# Editing an antibody Fv against a Methylobacter acyl carrier protein

The target was an acyl carrier protein from Methylobacter, one of a family of small proteins that carry growing acyl chains between enzymes.

Target sequence: MTPQAEHHLTRDHIFTVMQAQLKKLADSYETIPEEIHWSDSIMTDLGFDSITVVELCCAVEEALQIKELPLNQWLNEQSEKDGERYTIASFVDLVLSANAPH

The site spanned helices and loops that mixed acidic side chains with hydrophobic patches. The binder was an antibody Fv, numbered here sequentially along each chain.

Starting design: VH: EVQLVESGGGLVQPGGSLRLSCAASGFTIEDYNMNWVRQAPGKGLEWVSYIRSDGDSTYYADSVKGRFTISRDNAKNSLYLQMNSLRAEDTAVYYCARFGGPGGKRPKKYHWGQGTLVTVSS VL: DIQLTQSPSSLSASVGDRVTITCQASQDIAFLLNWYQQKPGKAPKLLIYDATKLQTGVPSRFSGSGSGTDFTFTISSLQPEDIATYYCQQLSSRYEGTFGGGTKVEIK

The two are predicted to dock like this:
């Protein structure tokens, strides 16, 4: 674990944690790409189902030692989008916005 | 072909213990999150316990916390439920189940065993 | 705790009828709802996942709709083999997958 993970949340730190958790949750039949991009859809590009997205959310919360994210709100917002939805970038933004100062 | 086969059910007195086993075939249990779900006679389905594919994260329904322990043995490709301090309300058919997870994304692989009956009665 | 209320608890219909079952969640669960069919003495079988998506190999007469708190499961033309109890299951509670009380469907 790097010292930067323990100081404050940044987009790059959250992305790194997400990549690690995504690879742990992938299986032998649907390996995820070696390189994961900000624009990848967790569901359509990376092939995760909704149960696994909930599990990813839990794993990220634990690894970053943060409070429960408003996942259902994010899911509702993403389900209403045309085009790009459930992207890595949008989930990282969820983590940042949920942990932003007042 | 994916199969889940539960065993270890039977008749036990209140306060007793049982260990349920679930042998998996057709997939590597290590790669999947695994569940126990129970159904009391004539009643609906009740989620009991969950273990993540990492093997360290376990979760329990409030009704069984502190009494039941879920575990897996990846070398034997098997899931377990240790049930202690059993009560009459624990009487049910116990199913082992795989709900989605890694490798199960297509066709959304929800598989259940056929269940094993646990009867807690004096 | 998220509670799921299924309605009705039982129903009786004729072959060919349209059957509708509802599931209401005590709080917003987005689209994280599954529908299962369970026949007597058998394990449950997944029919619908993510509220609306048909599981592979499930006949197209089965469908689901809704999001948030109000969900509907429909059999467009009831068949004799559809006699079963149907359950909704929510998946929003991080690790708890609670179930509705079930709806028993019979042929009259």

At the start, heavy-chain N33 and R52 met target E55 and E62, while light-chain R94 paired with target E61 and E68. Light-chain F31, L32 and L91 covered a surface that included target I51, L75 and Y86. All structures and all changes in binding were predicted by computation, and none was confirmed by measurement.

## Mutant 1: heavy-chain F to I at position 27 and Y to R at position 32

In CDR-H1, F27 had no lasting contact with the target, and Y32 grazed target D27 and Y29. Predicted affinity increased, and both edits were carried forward.

Heavy-chain I27 made no stable contact, R32 only brushed target S28, and heavy-chain Y110 lost its packing against target I51. These contacts did not explain the gain, although a positive charge may have suited the acidic target.

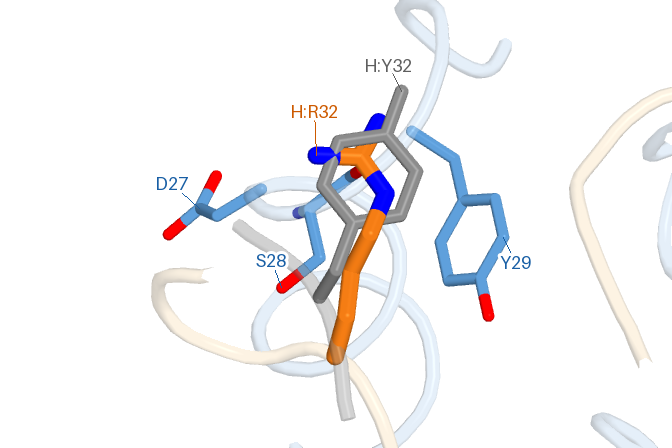
Heavy-chain Y (gray) to R (orange) at position 32, with target D27, S28 and Y29 in blue. Only one of the repeated predictions is pictured each time, with dashes for its possible hydrogen bonds; the text goes by what most predictions agree on, which may be fewer bonds.

## Mutant 2: heavy-chain R to D at position 52 and G to Y at position 103; light-chain D to S at position 28

Heavy-chain R52 formed a salt bridge with target E62, and heavy-chain G103 shared a backbone hydrogen bond with target G47. Light-chain D28 hydrogen-bonded to target N72 and N76. The mutant was predicted to bind far more weakly and was dropped.

No reliable binding pose emerged. Aspartate near target E62 may have turned attraction into repulsion, but either of the other edits could also have contributed.

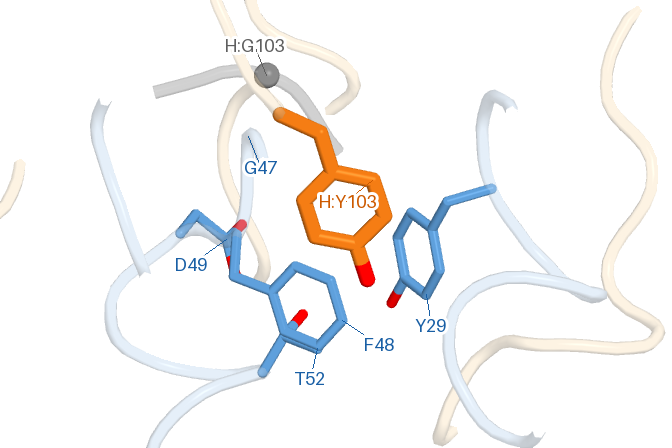
Heavy-chain G to Y at position 103, overlaid on the earlier design's pose, with target Y29, G47, F48, D49 and T52.

## Mutant 3: heavy-chain G to K at position 103; light-chain F to S at position 31

Heavy-chain G103 bonded to the backbone of target G47, while light-chain F31 rested against target L75, S79 and Y86. The pair was computed to be strongly unfavorable and was discarded.

The complex could not be modelled with confidence. Serine was probably too small and polar to replace the ring, and CDR-H3 may have needed glycine's flexibility.

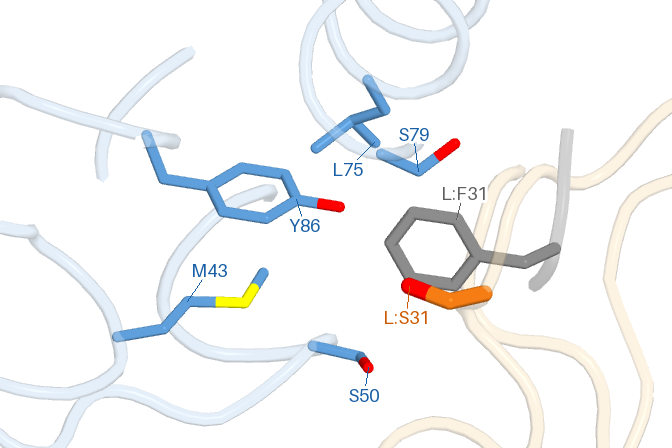
Light-chain F to S at position 31, with target M43, S50, L75, S79 and Y86.

## Mutant 4: heavy-chain S to R at position 53; light-chain L to R at position 91

Heavy-chain S53 lightly touched target L25, and light-chain L91 sat against target I51. Predicted affinity decreased sharply, so neither edit was kept.

The Fv's placement became uncertain. Both edits put long, charged side chains beside hydrophobic residues, suggesting that even an acidic target would not accept positive charge everywhere.

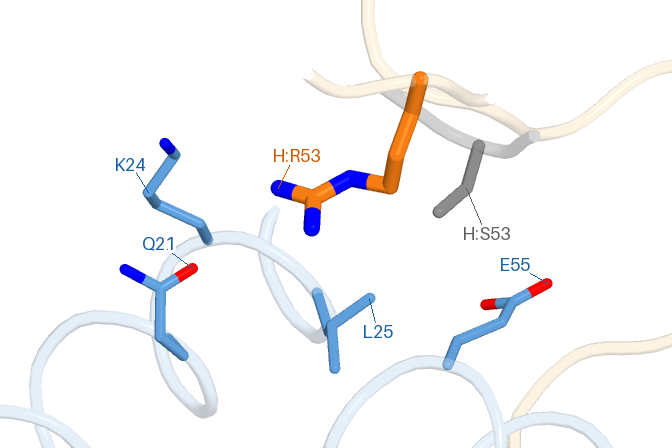
Heavy-chain S to R at position 53, with target Q21, K24, L25 and E55.

## Mutant 5: heavy-chain P to N at position 102

P102, in CDR-H3, made only glancing contact with target E30 and G47. The edit was predicted to boost binding and joined the best design so far.

N102 found no consistent partner. Heavy-chain G103 also lost its bond to target G47, and heavy-chain K108 its salt bridge to target D49. The contacts left the gain unexplained, though removing proline may have let the loop relax.

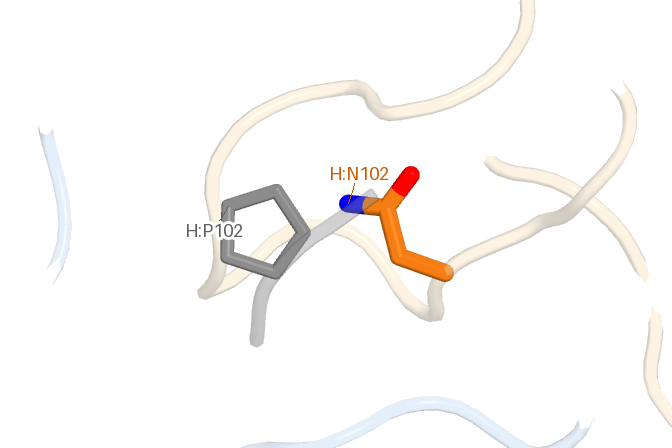
Heavy-chain P to N at position 102, with the old binder overlaid on the new pose.

## Mutant 6: heavy-chain F to Y at position 99; light-chain R to T at position 94

Heavy-chain F99 skimmed target I51. Light-chain R94, in CDR-L3, lay against target C58 and E68, formed salt bridges with E61 and E68, and hydrogen-bonded to the L69 backbone. The edits were predicted to diminish binding greatly and were set aside.

No dependable pose was found. Threonine lacked arginine's reach and charge, a likely cause, although the tyrosine's effect was not separated.

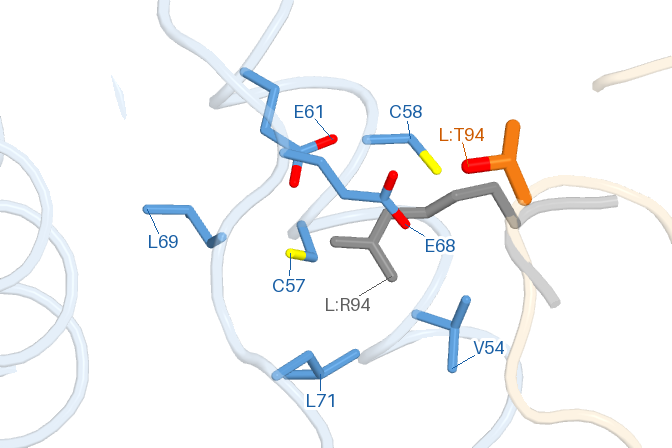
Light-chain R to T at position 94, overlaid on the earlier design's pose, with target V54, C57, C58, E61, E68, L69 and L71.

## Mutant 7: heavy-chain I to L at position 27; light-chain L to I at position 91 and S to G at position 92

Heavy-chain I27 grazed target Y29. Light-chain L91 contacted target I51, and light-chain S92 hydrogen-bonded to target N72. Predicted affinity decreased, leaving mutant 5 the best design so far.

Light-chain I91 still met target I51, and G92 bonded to target N72 through its backbone. Heavy-chain K108 gained contacts with target G47 and D49. The contacts offered no clear cause, but altered branching or a floppier CDR-L3 may have worsened the fit.

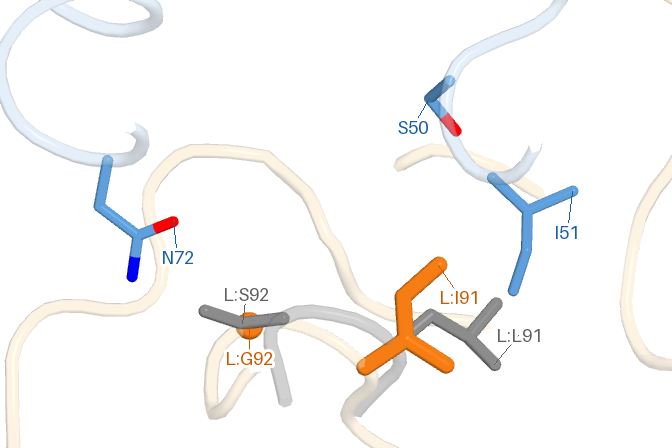
Light-chain L to I at position 91 and S to G at position 92, with target S50, I51 and N72.

## Mutant 8: heavy-chain G to P at position 26; light-chain S to T at position 92 and R to Q at position 94

Heavy-chain G26 brushed target Y29, light-chain S92 bonded to target N72, and light-chain R94 bridged target E61 and E68. The combination was computed to be highly unfavorable and was dropped.

The Fv shifted. Its P26 and Q94 held no stable contacts, and T92 scarcely reached target N72. Heavy-chain R52 switched from target E62 to E61, and heavy-chain R32 paired with target E55. These new salt bridges apparently could not offset the lost CDR-L3 contacts.

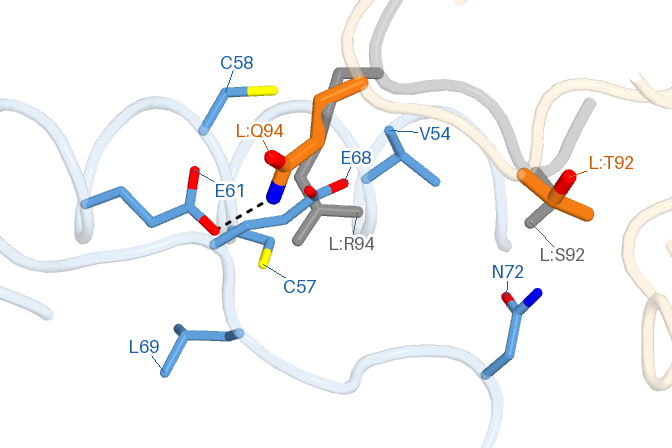
Light-chain R to Q at position 94 and S to T at position 92, with target V54, C57, C58, E61, E68, L69 and N72.

## Mutant 9: light-chain S to R at position 93

S93 made only faint contact with target V54. This mutant was predicted to bind more weakly and was not kept.

The arginine found no lasting partner, the pose moved, and light-chain S92 lost its hydrogen bond to target N72. Extra bulk probably disturbed the neighboring loop residues.

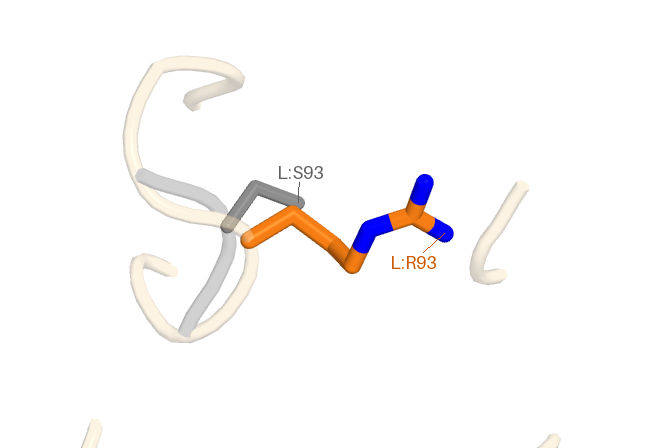
Light-chain S to R at position 93.

## Mutant 10: heavy-chain K to S at position 105

K105, in CDR-H3, had no persistent target contact in the best design so far. The edit was predicted to diminish binding, so lysine stayed.

Serine made no stable contact either, while heavy-chain G101 gained a backbone hydrogen bond to target T52. Contacts did not account for the loss, but lysine may have attracted the acidic target from a distance.

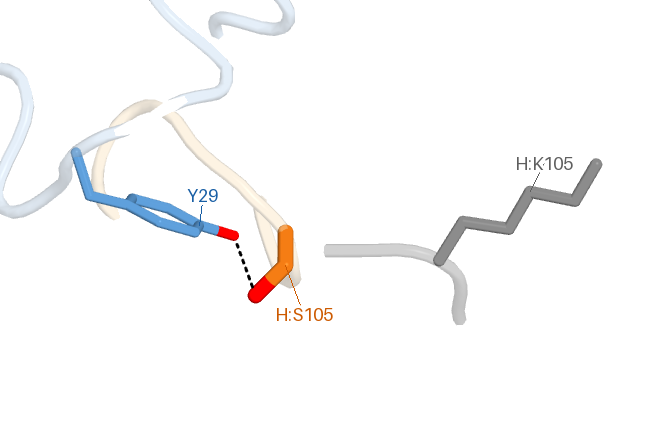
Heavy-chain K to S at position 105, with target Y29 and the old binder overlaid on the new pose.

## Mutant 11: light-chain F to I at position 31, Q to H at position 55 and R to L at position 94

Light-chain F31 covered target S50, L75, S79 and Y86. Light-chain Q55 had no regular partner, and R94 engaged target C58, E61, E68 and L69. Predicted affinity decreased steeply, and the edits were discarded.

In a shifted pose, light-chain I31 reached only target S50, and H55 remained unengaged. Light-chain L94 lay against target V54 and E55 but could form no salt bridges. Losing both aromatic coverage and charge pairing probably drove the decline.

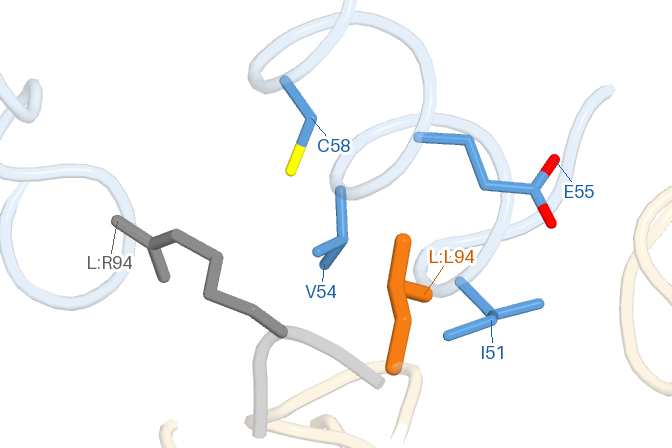
Light-chain R to L at position 94, with target I51, V54, E55 and C58 and the old binder overlaid on the new pose.

## Mutant 12: heavy-chain D to N at position 31; light-chain L to V at position 32 and G to I at position 97

Heavy-chain D31 sat against target D27 and bonded to the target S28 backbone. Light-chain L32 touched target V54 and L75, while light-chain G97 had no stable contact. The mutant was predicted to bind more tightly and became the best design so far.

The pose shifted. Heavy-chain N31 touched target K24 and hydrogen-bonded to target D27, light-chain V32 met target S50 and V54, and light-chain I97 stayed unengaged. Heavy-chain R32 moved its salt bridge from target D27 to E55. Replacing an acid beside target D27 with a neutral amide plausibly relieved repulsion, though no edit was tested alone.

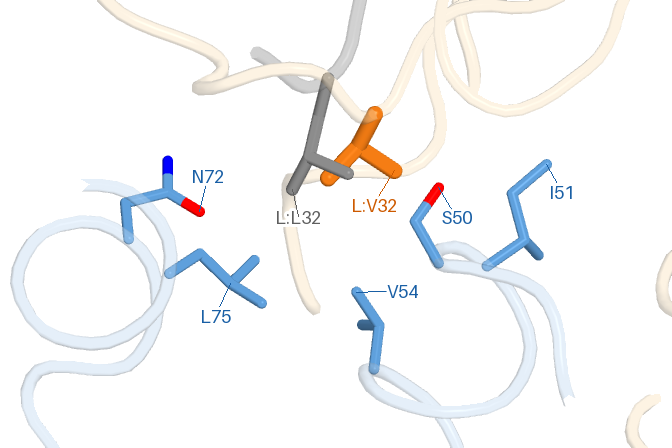
Light-chain L to V at position 32, with target S50, I51, V54, N72 and L75.

## Mutant 13: heavy-chain D to F at position 54; light-chain N to R at position 34 and D to W at position 50

Heavy-chain D54 rested on target A59 and E62. Light-chain N34 had no lasting contact, while light-chain D50 touched target D49 and hydrogen-bonded to target S50. The set was computed to be very unfavorable and was dropped.

Heavy-chain F54 reached target K24, L25 and A59. Light-chain R34 formed a salt bridge with target D49, and light-chain W50 covered target M43, D49, S50 and V53. Lost hydrogen bonds, from light-chain position 50 and heavy-chain R32, may have outweighed these additions.

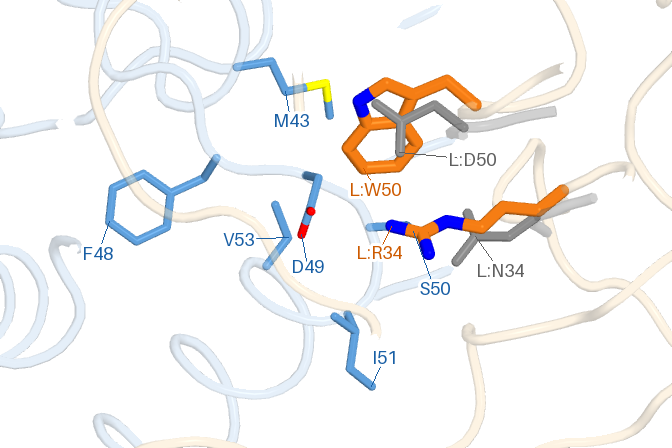
Light-chain D to W at position 50 and N to R at position 34, with target M43, F48, D49, S50, I51 and V53.

## Mutant 14: heavy-chain D to L at position 54

D54, in CDR-H2, lay against target A59 and E62. Predicted affinity was essentially unchanged, and aspartate was retained.

Leucine touched target Q21, K24, L25 and A59. Meanwhile, heavy-chain R32 gained bonds to the target backbone but lost its salt bridge to target E55. Gains and losses may have cancelled.

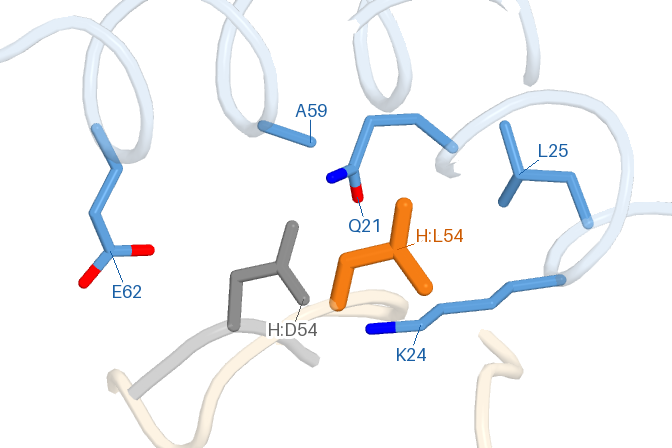
Heavy-chain D to L at position 54, with target Q21, K24, L25, A59 and E62.

## Mutant 15: heavy-chain I to F at position 27

I27 lightly touched target D27 and Y29. Restoring the starting phenylalanine was computed to be about neutral, so isoleucine stayed.

The ring only grazed target D27, although neighboring heavy-chain T28 gained a hydrogen bond to that residue. This tolerance hinted that heavy-chain R32 had supplied mutant 1's gain, though the surrounding design had since changed.

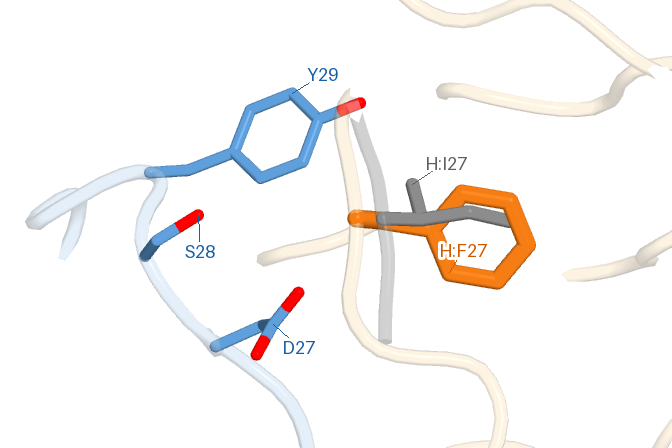
Heavy-chain I to F at position 27, with target D27, S28 and Y29.

## Mutant 16: heavy-chain N to D at position 33 and N to L at position 102; light-chain Y to W at position 49

Heavy-chain N33 and N102 made backbone hydrogen bonds to target E55 and T31, respectively. Y49, in the light-chain framework, leaned on target D49. Predicted affinity decreased, and the edits were not kept.

Heavy-chain D33 preserved the backbone bond but put negative charge beside target E55. Heavy-chain L102 contacted target A26, E30 and F48, and light-chain W49 still met target D49. Repulsion was a plausible cause, as was the lost bond to target T31.

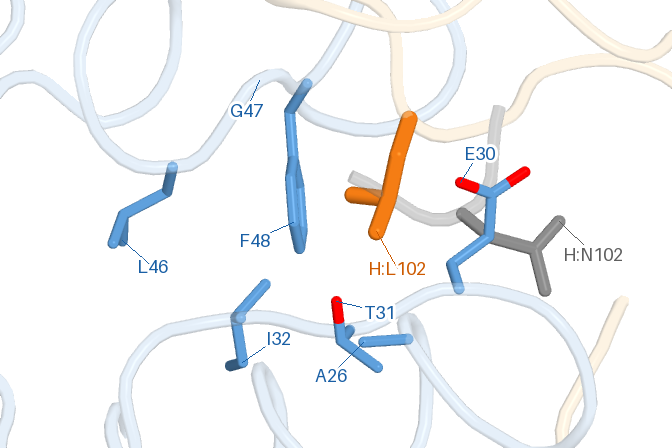
Heavy-chain N to L at position 102, with target A26, E30, T31, I32, L46, G47 and F48.

## The resulting design

Mutant 12 was the best overall and was predicted to bind far more tightly than the starting design. It carried heavy-chain I27, N31, R32 and N102, plus light-chain V32 and I97, and its interface was modelled with confidence.

Final design: VH: EVQLVESGGGLVQPGGSLRLSCAASGITIENRNMNWVRQAPGKGLEWVSYIRSDGDSTYYADSVKGRFTISRDNAKNSLYLQMNSLRAEDTAVYYCARFGGNGGKRPKKYHWGQGTLVTVSS VL: DIQLTQSPSSLSASVGDRVTITCQASQDIAFVLNWYQQKPGKAPKLLIYDATKLQTGVPSRFSGSGSGTDFTFTISSLQPEDIATYYCQQLSSRYEITFGGGTKVEIK

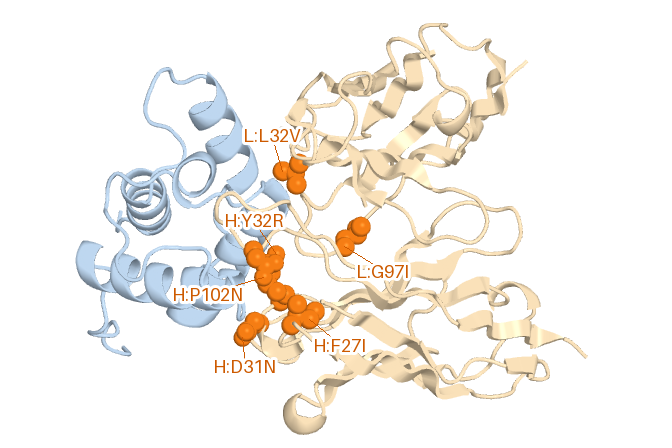
The whole final complex, with the target pale blue, the binder pale orange and side chains differing from the start as orange spheres.

## What this target wanted from a binder

On the light chain, the predictions favored a long, positive side chain at position 94, by target E61 and E68, and an aromatic ring at 31, over target L75 and Y86. They also favored leucine at 91, against target I51, and small hydrogen-bonding side chains at 50 and 92, for target S50 and N72. Every mutant that altered these positions lost predicted affinity, although each carried other edits too.

On the heavy chain, the favored design placed a neutral amide at position 31 beside target D27, with arginine at 32 and asparagine at 33 by target E55. It retained R52 and G103. Single edits supported asparagine over proline at 102 and lysine over serine at 105, while positions 27 and 54 each tolerated a substitution.

The predictions argued against adding acids beside target acids, placing arginine at hydrophobic contacts, and adding bulk at light-chain position 93. Extra contacts alone did not ensure higher predicted affinity, especially when they came at the expense of established hydrogen bonds or salt bridges.